# Nanobody recognition of an HTH domain-containing protein

The target was an HTH domain-containing protein from Salinibaculum.

Target sequence: MSETQTKMAETELEGESEAVRMVLWTRRPVCGPRTDVIDRLSSMRADGTIGSFTVETWPDEVAISEHTEHARVVEVYKEYLLWAEEHNLSITPPFERRTATSLVGGTEDVLTVPIMCLAVYDNGLSGVYPCTSEHRTWSVTDYLDAYERAGGRPATAENEVESPVYES

Starting nanobody, numbered sequentially along the chain: QVQLVESGGGLVQPGGSLRLSCVDSRSDFDNYVLNWYRQAPGKERELVAALAGDGIPAYADSVKGRFTISRDNAKNTVYLQMRDLKPEDTAVYYCNLRLLRTTRRGPWGQGTQVTVSS

Computed backbone of the complex, before any changes:
């Protein structure tokens, strides 16, 4: 009797952990439209439309090197790029590589990051915004508008499968 | 006329290595995301490696640390170096190029078969 009730309680608790999690990346300083986005995410969390969110900041550019100070940004970009390619979407732009000349006369590669980027996790990475599909470009606010209208994850860029795909 | 041509597949024992090649006559890989996909029998085609014009490679978790994507612009060739191959890596491997800043991609080639069997 008691073990069955305990197992049922544990199952219910595990089921409640499937809520949507969002990560907002933003450049500094945080002002204007970015403050509005943070306020929207706070409201969505408060009313249970999402389970949680975090706000992360990144510099305008990060060196693509073995420097550990910004290694997380490069790894996040790799994760988002792979997600986008899997779904026939583009995140380049707003991410962009360029070559810069250092003060010591060499060259280095830098990754330019967007002013604002929203990653959506729903049983794994399920969206990165802004992104471009065959039909349109989706901004962070475009996605949040759709999310709020649907009351949950909307049919968006990852569900647009009308792109021409050549088969062998 | 010009088509993607994958090569370098074959039969290999577990733990072995292969290097796949994909030749494309396009003149400027810097404008593309260079991709390797694989498709096992009865499964959907899956992305295993991507290399955007930025030169930063990305890999599926199942192949991280074992596979390396690279390119040689002078030879119009994209490579996939595979090491420590496992039976679950058995598939037809395809390369494919997608234009940066759009979702348009080039045609699929015939692919190259990789079979990992003891």

All structures and binding effects described here were computed, and would need experiments to confirm them.

## R to G at position 98

R to G at position 98 of the binder sent predicted binding sharply down against the template, the best design so far and at this point the starting one. In CDR3, R98 had formed a salt bridge with E85, on a target helix, and rested against target S90. Glycine offered neither charge nor reach, and the variant had no reliable pose.

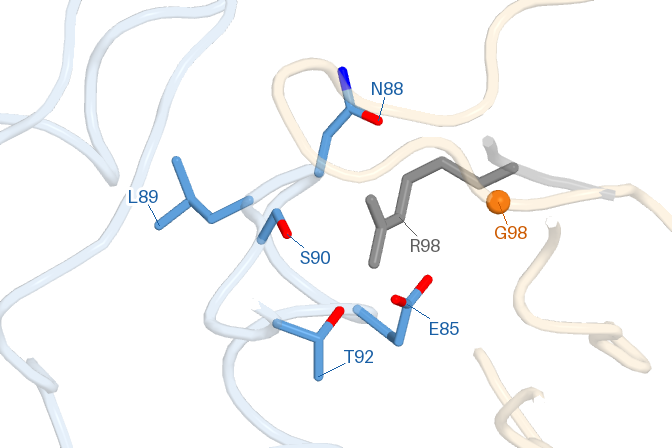
R to G at binder position 98, overlaid on the template's pose near target E85 and S90, with the old side chain gray, the new one orange and target residues blue. Only one of the repeated predictions is pictured each time, with dashes for its possible hydrogen bonds; the text follows the consensus of the predictions, so the two can differ.

## I to R at position 56 and R to L at position 98

Incorporating I to R at position 56 with R to L at position 98 was predicted to reduce affinity greatly. In CDR2, I56 had nestled against target I64, Y77 and K78. Arginine brought a positive charge to that largely nonpolar patch, while leucine could not pair with target E85. Either swap might explain why no convincing complex emerged.

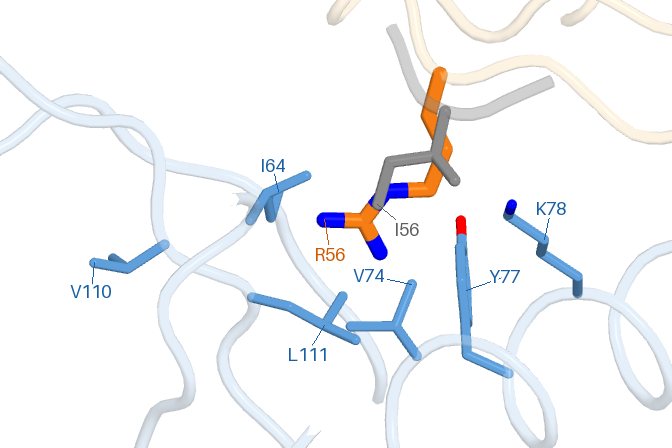
I to R at binder position 56, overlaid on the template's pose near target I64, Y77 and K78.

## R to I at position 98

In the presence of R to I at position 98, modelled binding appeared much diminished, and the placement of the binder became uncertain. Isoleucine supplied bulk without charge, suggesting that nonpolar packing could not replace the salt bridge to target E85.

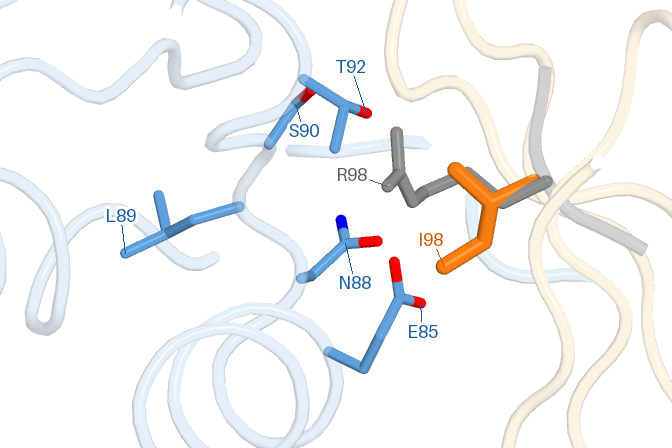
R to I at binder position 98, overlaid on the template's pose near target E85 and S90.

## Y to W at position 59 and T to S at position 103

Y to W at position 59 with T to S at position 103 left predicted binding far below the template's. In CDR2, Y59 had only grazed target L82, whereas T103 in CDR3 had lain against target S133 and E134. One swap enlarged a ring and the other removed a methyl group. With no dependable pose, their effects could not be separated.

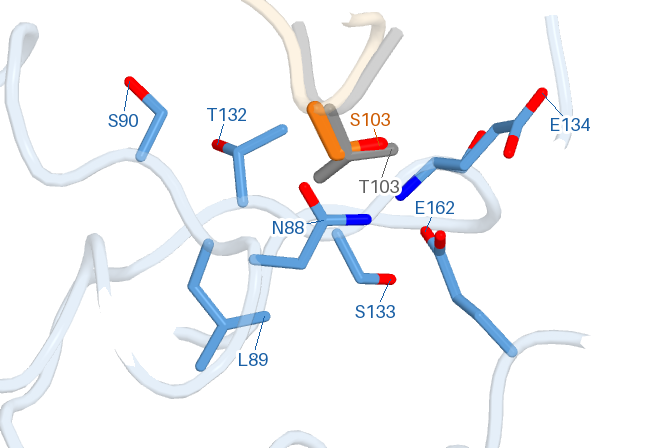
T to S at binder position 103, with target residues including S133 and E134.

## R to E at position 98

Incorporating R to E at position 98 was predicted to weaken affinity severely, and no clear binding mode remained. The swap reversed the charge facing target E85, probably turning attraction into repulsion.

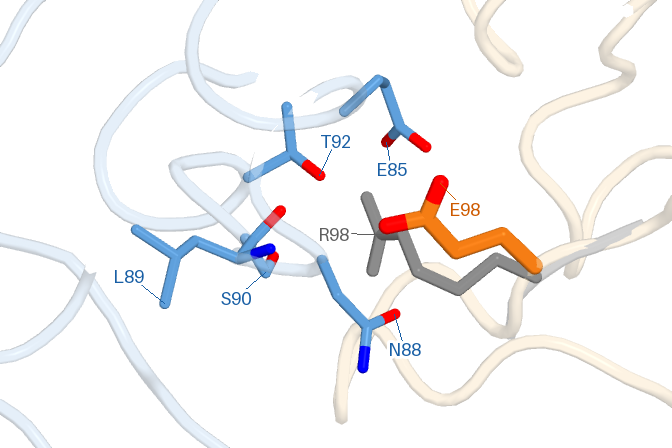
R to E at binder position 98, overlaid on the template's pose near target E85 and S90.

## A to E at position 58 and R to Q at position 98

With A to E at position 58 and R to Q at position 98, computed binding appeared greatly diminished. The small A58 in CDR2 had packed against target K78. Glutamate might in principle pair with that lysine, and glutamine can donate hydrogen bonds, yet the variant found no trustworthy pose. Losing the charge at 98 was a plausible cause, leaving the effect of E58 unknown.

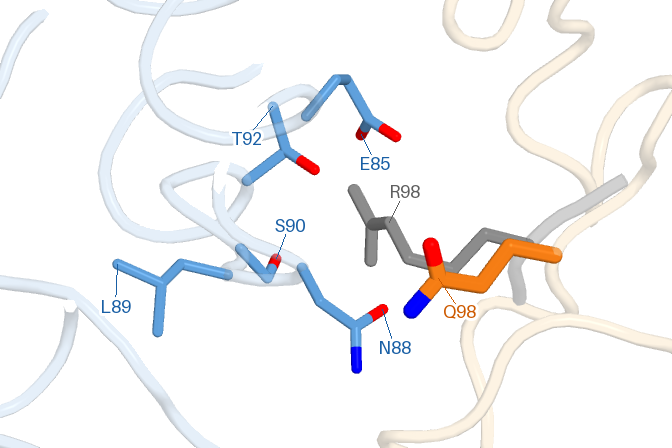
R to Q at binder position 98, overlaid on the template's pose near target E85 and S90.

## N to S at position 35

N to S at position 35 moved predicted binding up, and this variant became the template. In CDR1, N35 had hydrogen-bonded to target E85, but the shorter serine kept no consistent contact with the target.

Elsewhere, binder A52 met target L81, D54 traded packing on target R97 for a salt bridge with it, and L100 gained a backbone hydrogen bond to target S90. Binder R101 lost its backbone hydrogen bond with target T92 and its packing on P93. The smaller side chain may have let the loops settle differently, outweighing the lost bonds.

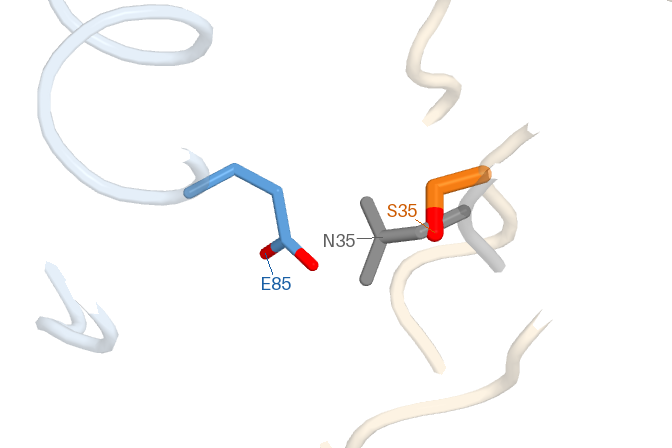
N to S at binder position 35, with target E85.

## Y to W at position 59

Incorporating Y to W at position 59 alone was predicted to reduce affinity. Like tyrosine, tryptophan merely brushed target L82. The larger ring added no useful contact, but the contacts did not explain the decline.

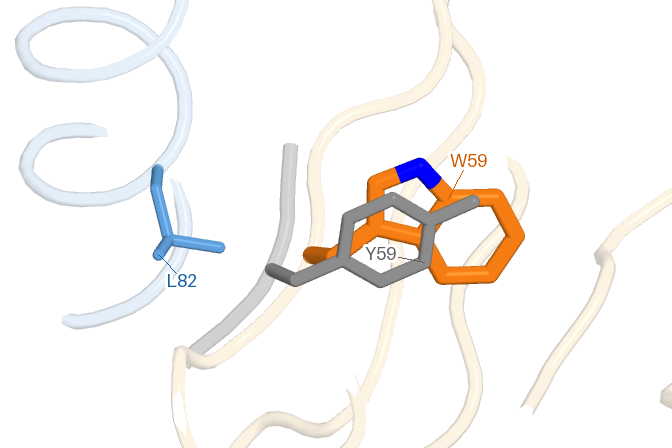
Y to W at binder position 59, with target L82.

## Y to W at position 59 and L to I at position 100

In the presence of Y to W at position 59 and L to I at position 100, modelled binding appeared strongly diminished. W59 again skimmed target L82. In CDR3, I100 retained leucine's backbone hydrogen bond to target S90 and its packing on T92. The fall exceeded that with W59 alone, hinting that isoleucine carried a cost in this combination, though the contacts revealed none.

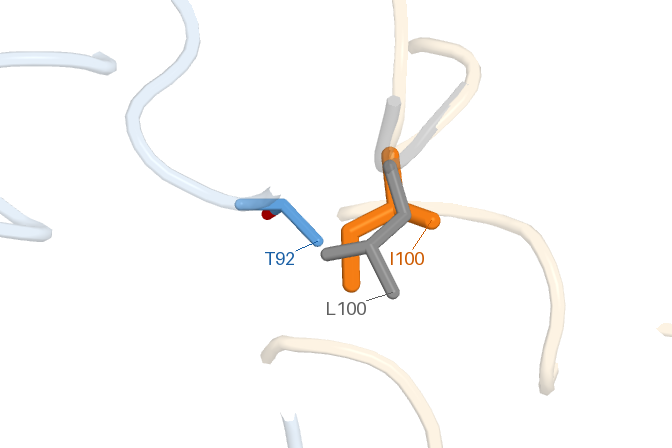
L to I at binder position 100, with target T92.

## I to T at position 56

I to T at position 56 left predicted binding roughly flat, and the template was retained. I56 had packed against target I64, V74 and K78. In a shifted pose, threonine lay against target Y77, K78 and L81, and hydrogen-bonded to R97.

Binder A50 reached target E85, while D54 exchanged its salt bridge with target R97 for packing there and a hydrogen bond to Y77. Binder L100 lost its hold on target S90 and T92. The gains and losses seemed to cancel.

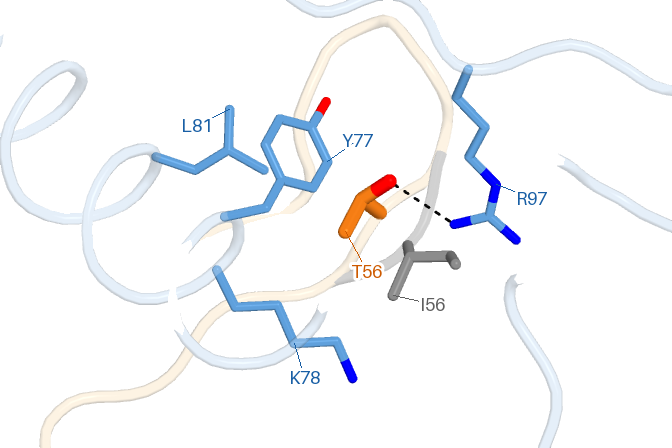
I to T at binder position 56, with the old binder overlaid on the new pose near target Y77, K78, L81 and R97.

## G to Q at position 53

Incorporating G to Q at position 53 was predicted to cut affinity drastically, leaving no credible pose. G53 had no persistent target contact in the template, so lost contacts could not explain this. The CDR2 loop may have needed glycine's backbone freedom or lacked room for a side chain.

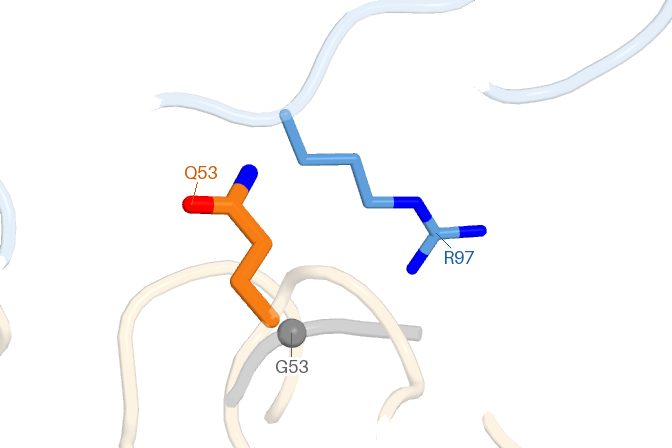
G to Q at binder position 53, with target R97.

## D to G at position 54 and R to D at position 98

With D to G at position 54 and R to D at position 98, computed binding appeared far weaker, and the pose was unresolved. The swaps removed the salt bridges from binder D54 to target R97 and from binder R98 to target E85. Aspartate facing E85 was probably unfavorable, but the contribution of G54 was not isolated.

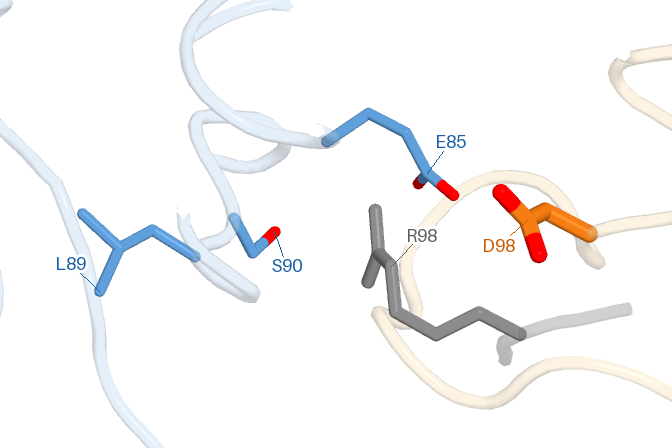
R to D at binder position 98, with target E85, L89 and S90.

## G to T at position 55 and L to I at position 100

G to T at position 55 with L to I at position 100 raised predicted binding, and both swaps entered the template. In CDR2, G55 had scarcely reached target R97, whereas threonine packed against D109 on a target strand. I100 preserved the contacts with target S90 and T92.

Binder D30 in CDR1 replaced D54 as the salt-bridge partner of target R97. Binder I56 gained packing on R97 and binder R98 on target E85, while A52 left target L81. The new contact at D109 may have helped, but neither swap was tested alone.

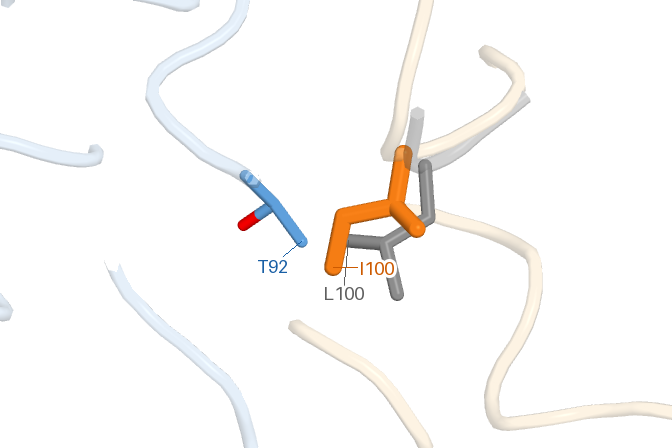
L to I at binder position 100, with target T92.

## P to A at position 57

Incorporating P to A at position 57 was predicted to boost affinity, and the swap was carried forward. Both residues made only glancing contact with target K78, so direct contacts did not account for the gain. Removing proline's ring may have eased the CDR2 backbone between I56 and A58.

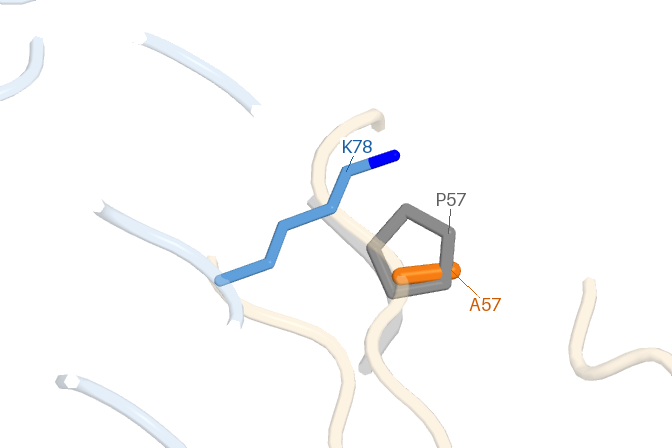
P to A at binder position 57, with target K78.

## Y to W at position 59 and I to V at position 100

In the presence of Y to W at position 59 and I to V at position 100, modelled binding appeared diminished. W59 remained at the fringe of target L82, and the smaller valine kept the backbone hydrogen bond to target S90 and the packing on T92. The loss resembled that seen earlier with W59 alone, so it could not be assigned to valine.

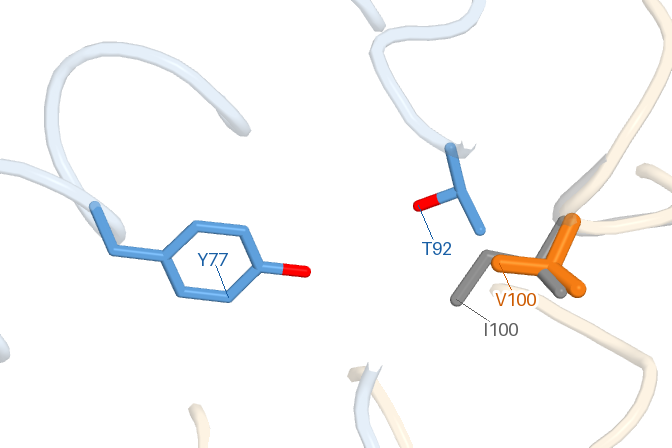
I to V at binder position 100, with target Y77 and T92.

## R to K at position 98

R to K at position 98 kept predicted binding about level, and the template stood. Lysine preserved the packing and salt bridge with target E85 and added a hydrogen bond to the backbone of target L89. Binder T55 lost its packing on target D109, as did binder R101 on target T92. Of the replacements tried at 98, only this positive one was tolerated, suggesting that charge mattered more than arginine's particular shape.

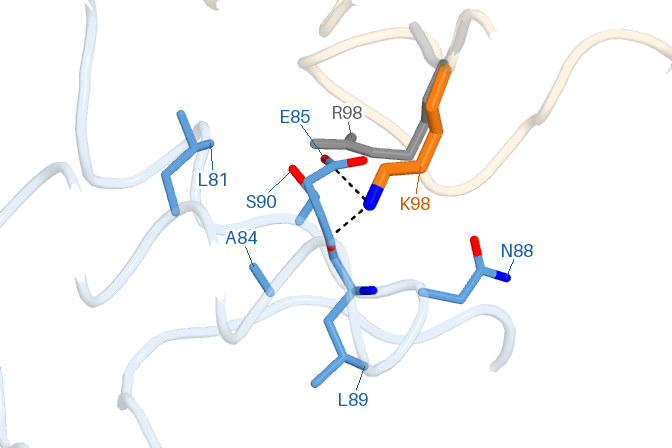
R to K at binder position 98, with target residues including E85 and L89.

## What the predictions favored for this target

The best design combined N to S at position 35, G to T at position 55, P to A at position 57 and L to I at position 100. It had a confidently modelled interface and was predicted to bind far better than the starting nanobody.

Final sequence: QVQLVESGGGLVQPGGSLRLSCVDSRSDFDNYVLSWYRQAPGKERELVAALAGDTIAAYADSVKGRFTISRDNAKNTVYLQMRDLKPEDTAVYYCNLRLIRTTRRGPWGQGTQVTVSS

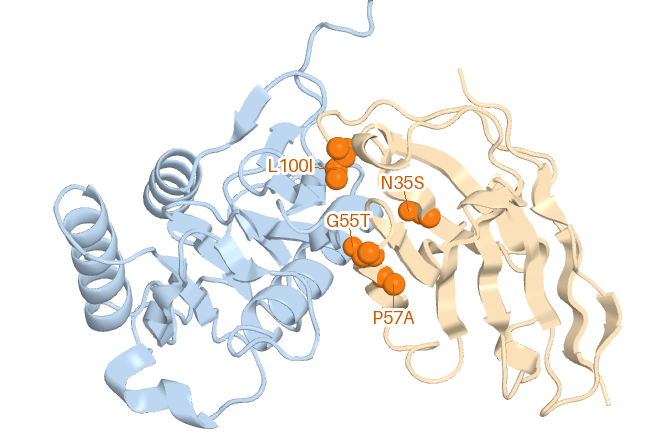
The whole final complex, with the target pale blue, the binder pale orange and side chains that differ from the start as orange spheres.

Above all, the predictions favored a long, positive side chain, arginine or lysine, at binder position 98 facing target E85. Further salt bridges joined binder R105 to target E85, R101 to target E96 and D30 to target R97, although these binder positions were never varied.

Nonpolar binder residues covered the helical face, with V33 on target E85, framework L47 on L82, E85 and E86, and A58 on K78 and L82. Binder I56 packed on target I64, Y77, K78 and R97, and threonine had served about equally well in a shifted pose. Binder T55 packed against and hydrogen-bonded to target D109. In CDR3, an aliphatic residue at 100 covered target T92 while its backbone bonded to S90, and T103 lay against target N88, L89 and S133.

Away from the main contacts, the predictions preferred serine at 35, glycine at 53 and alanine at 57. They disfavored glutamine at 53, tryptophan at 59, and every neutral or acidic residue tried at 98.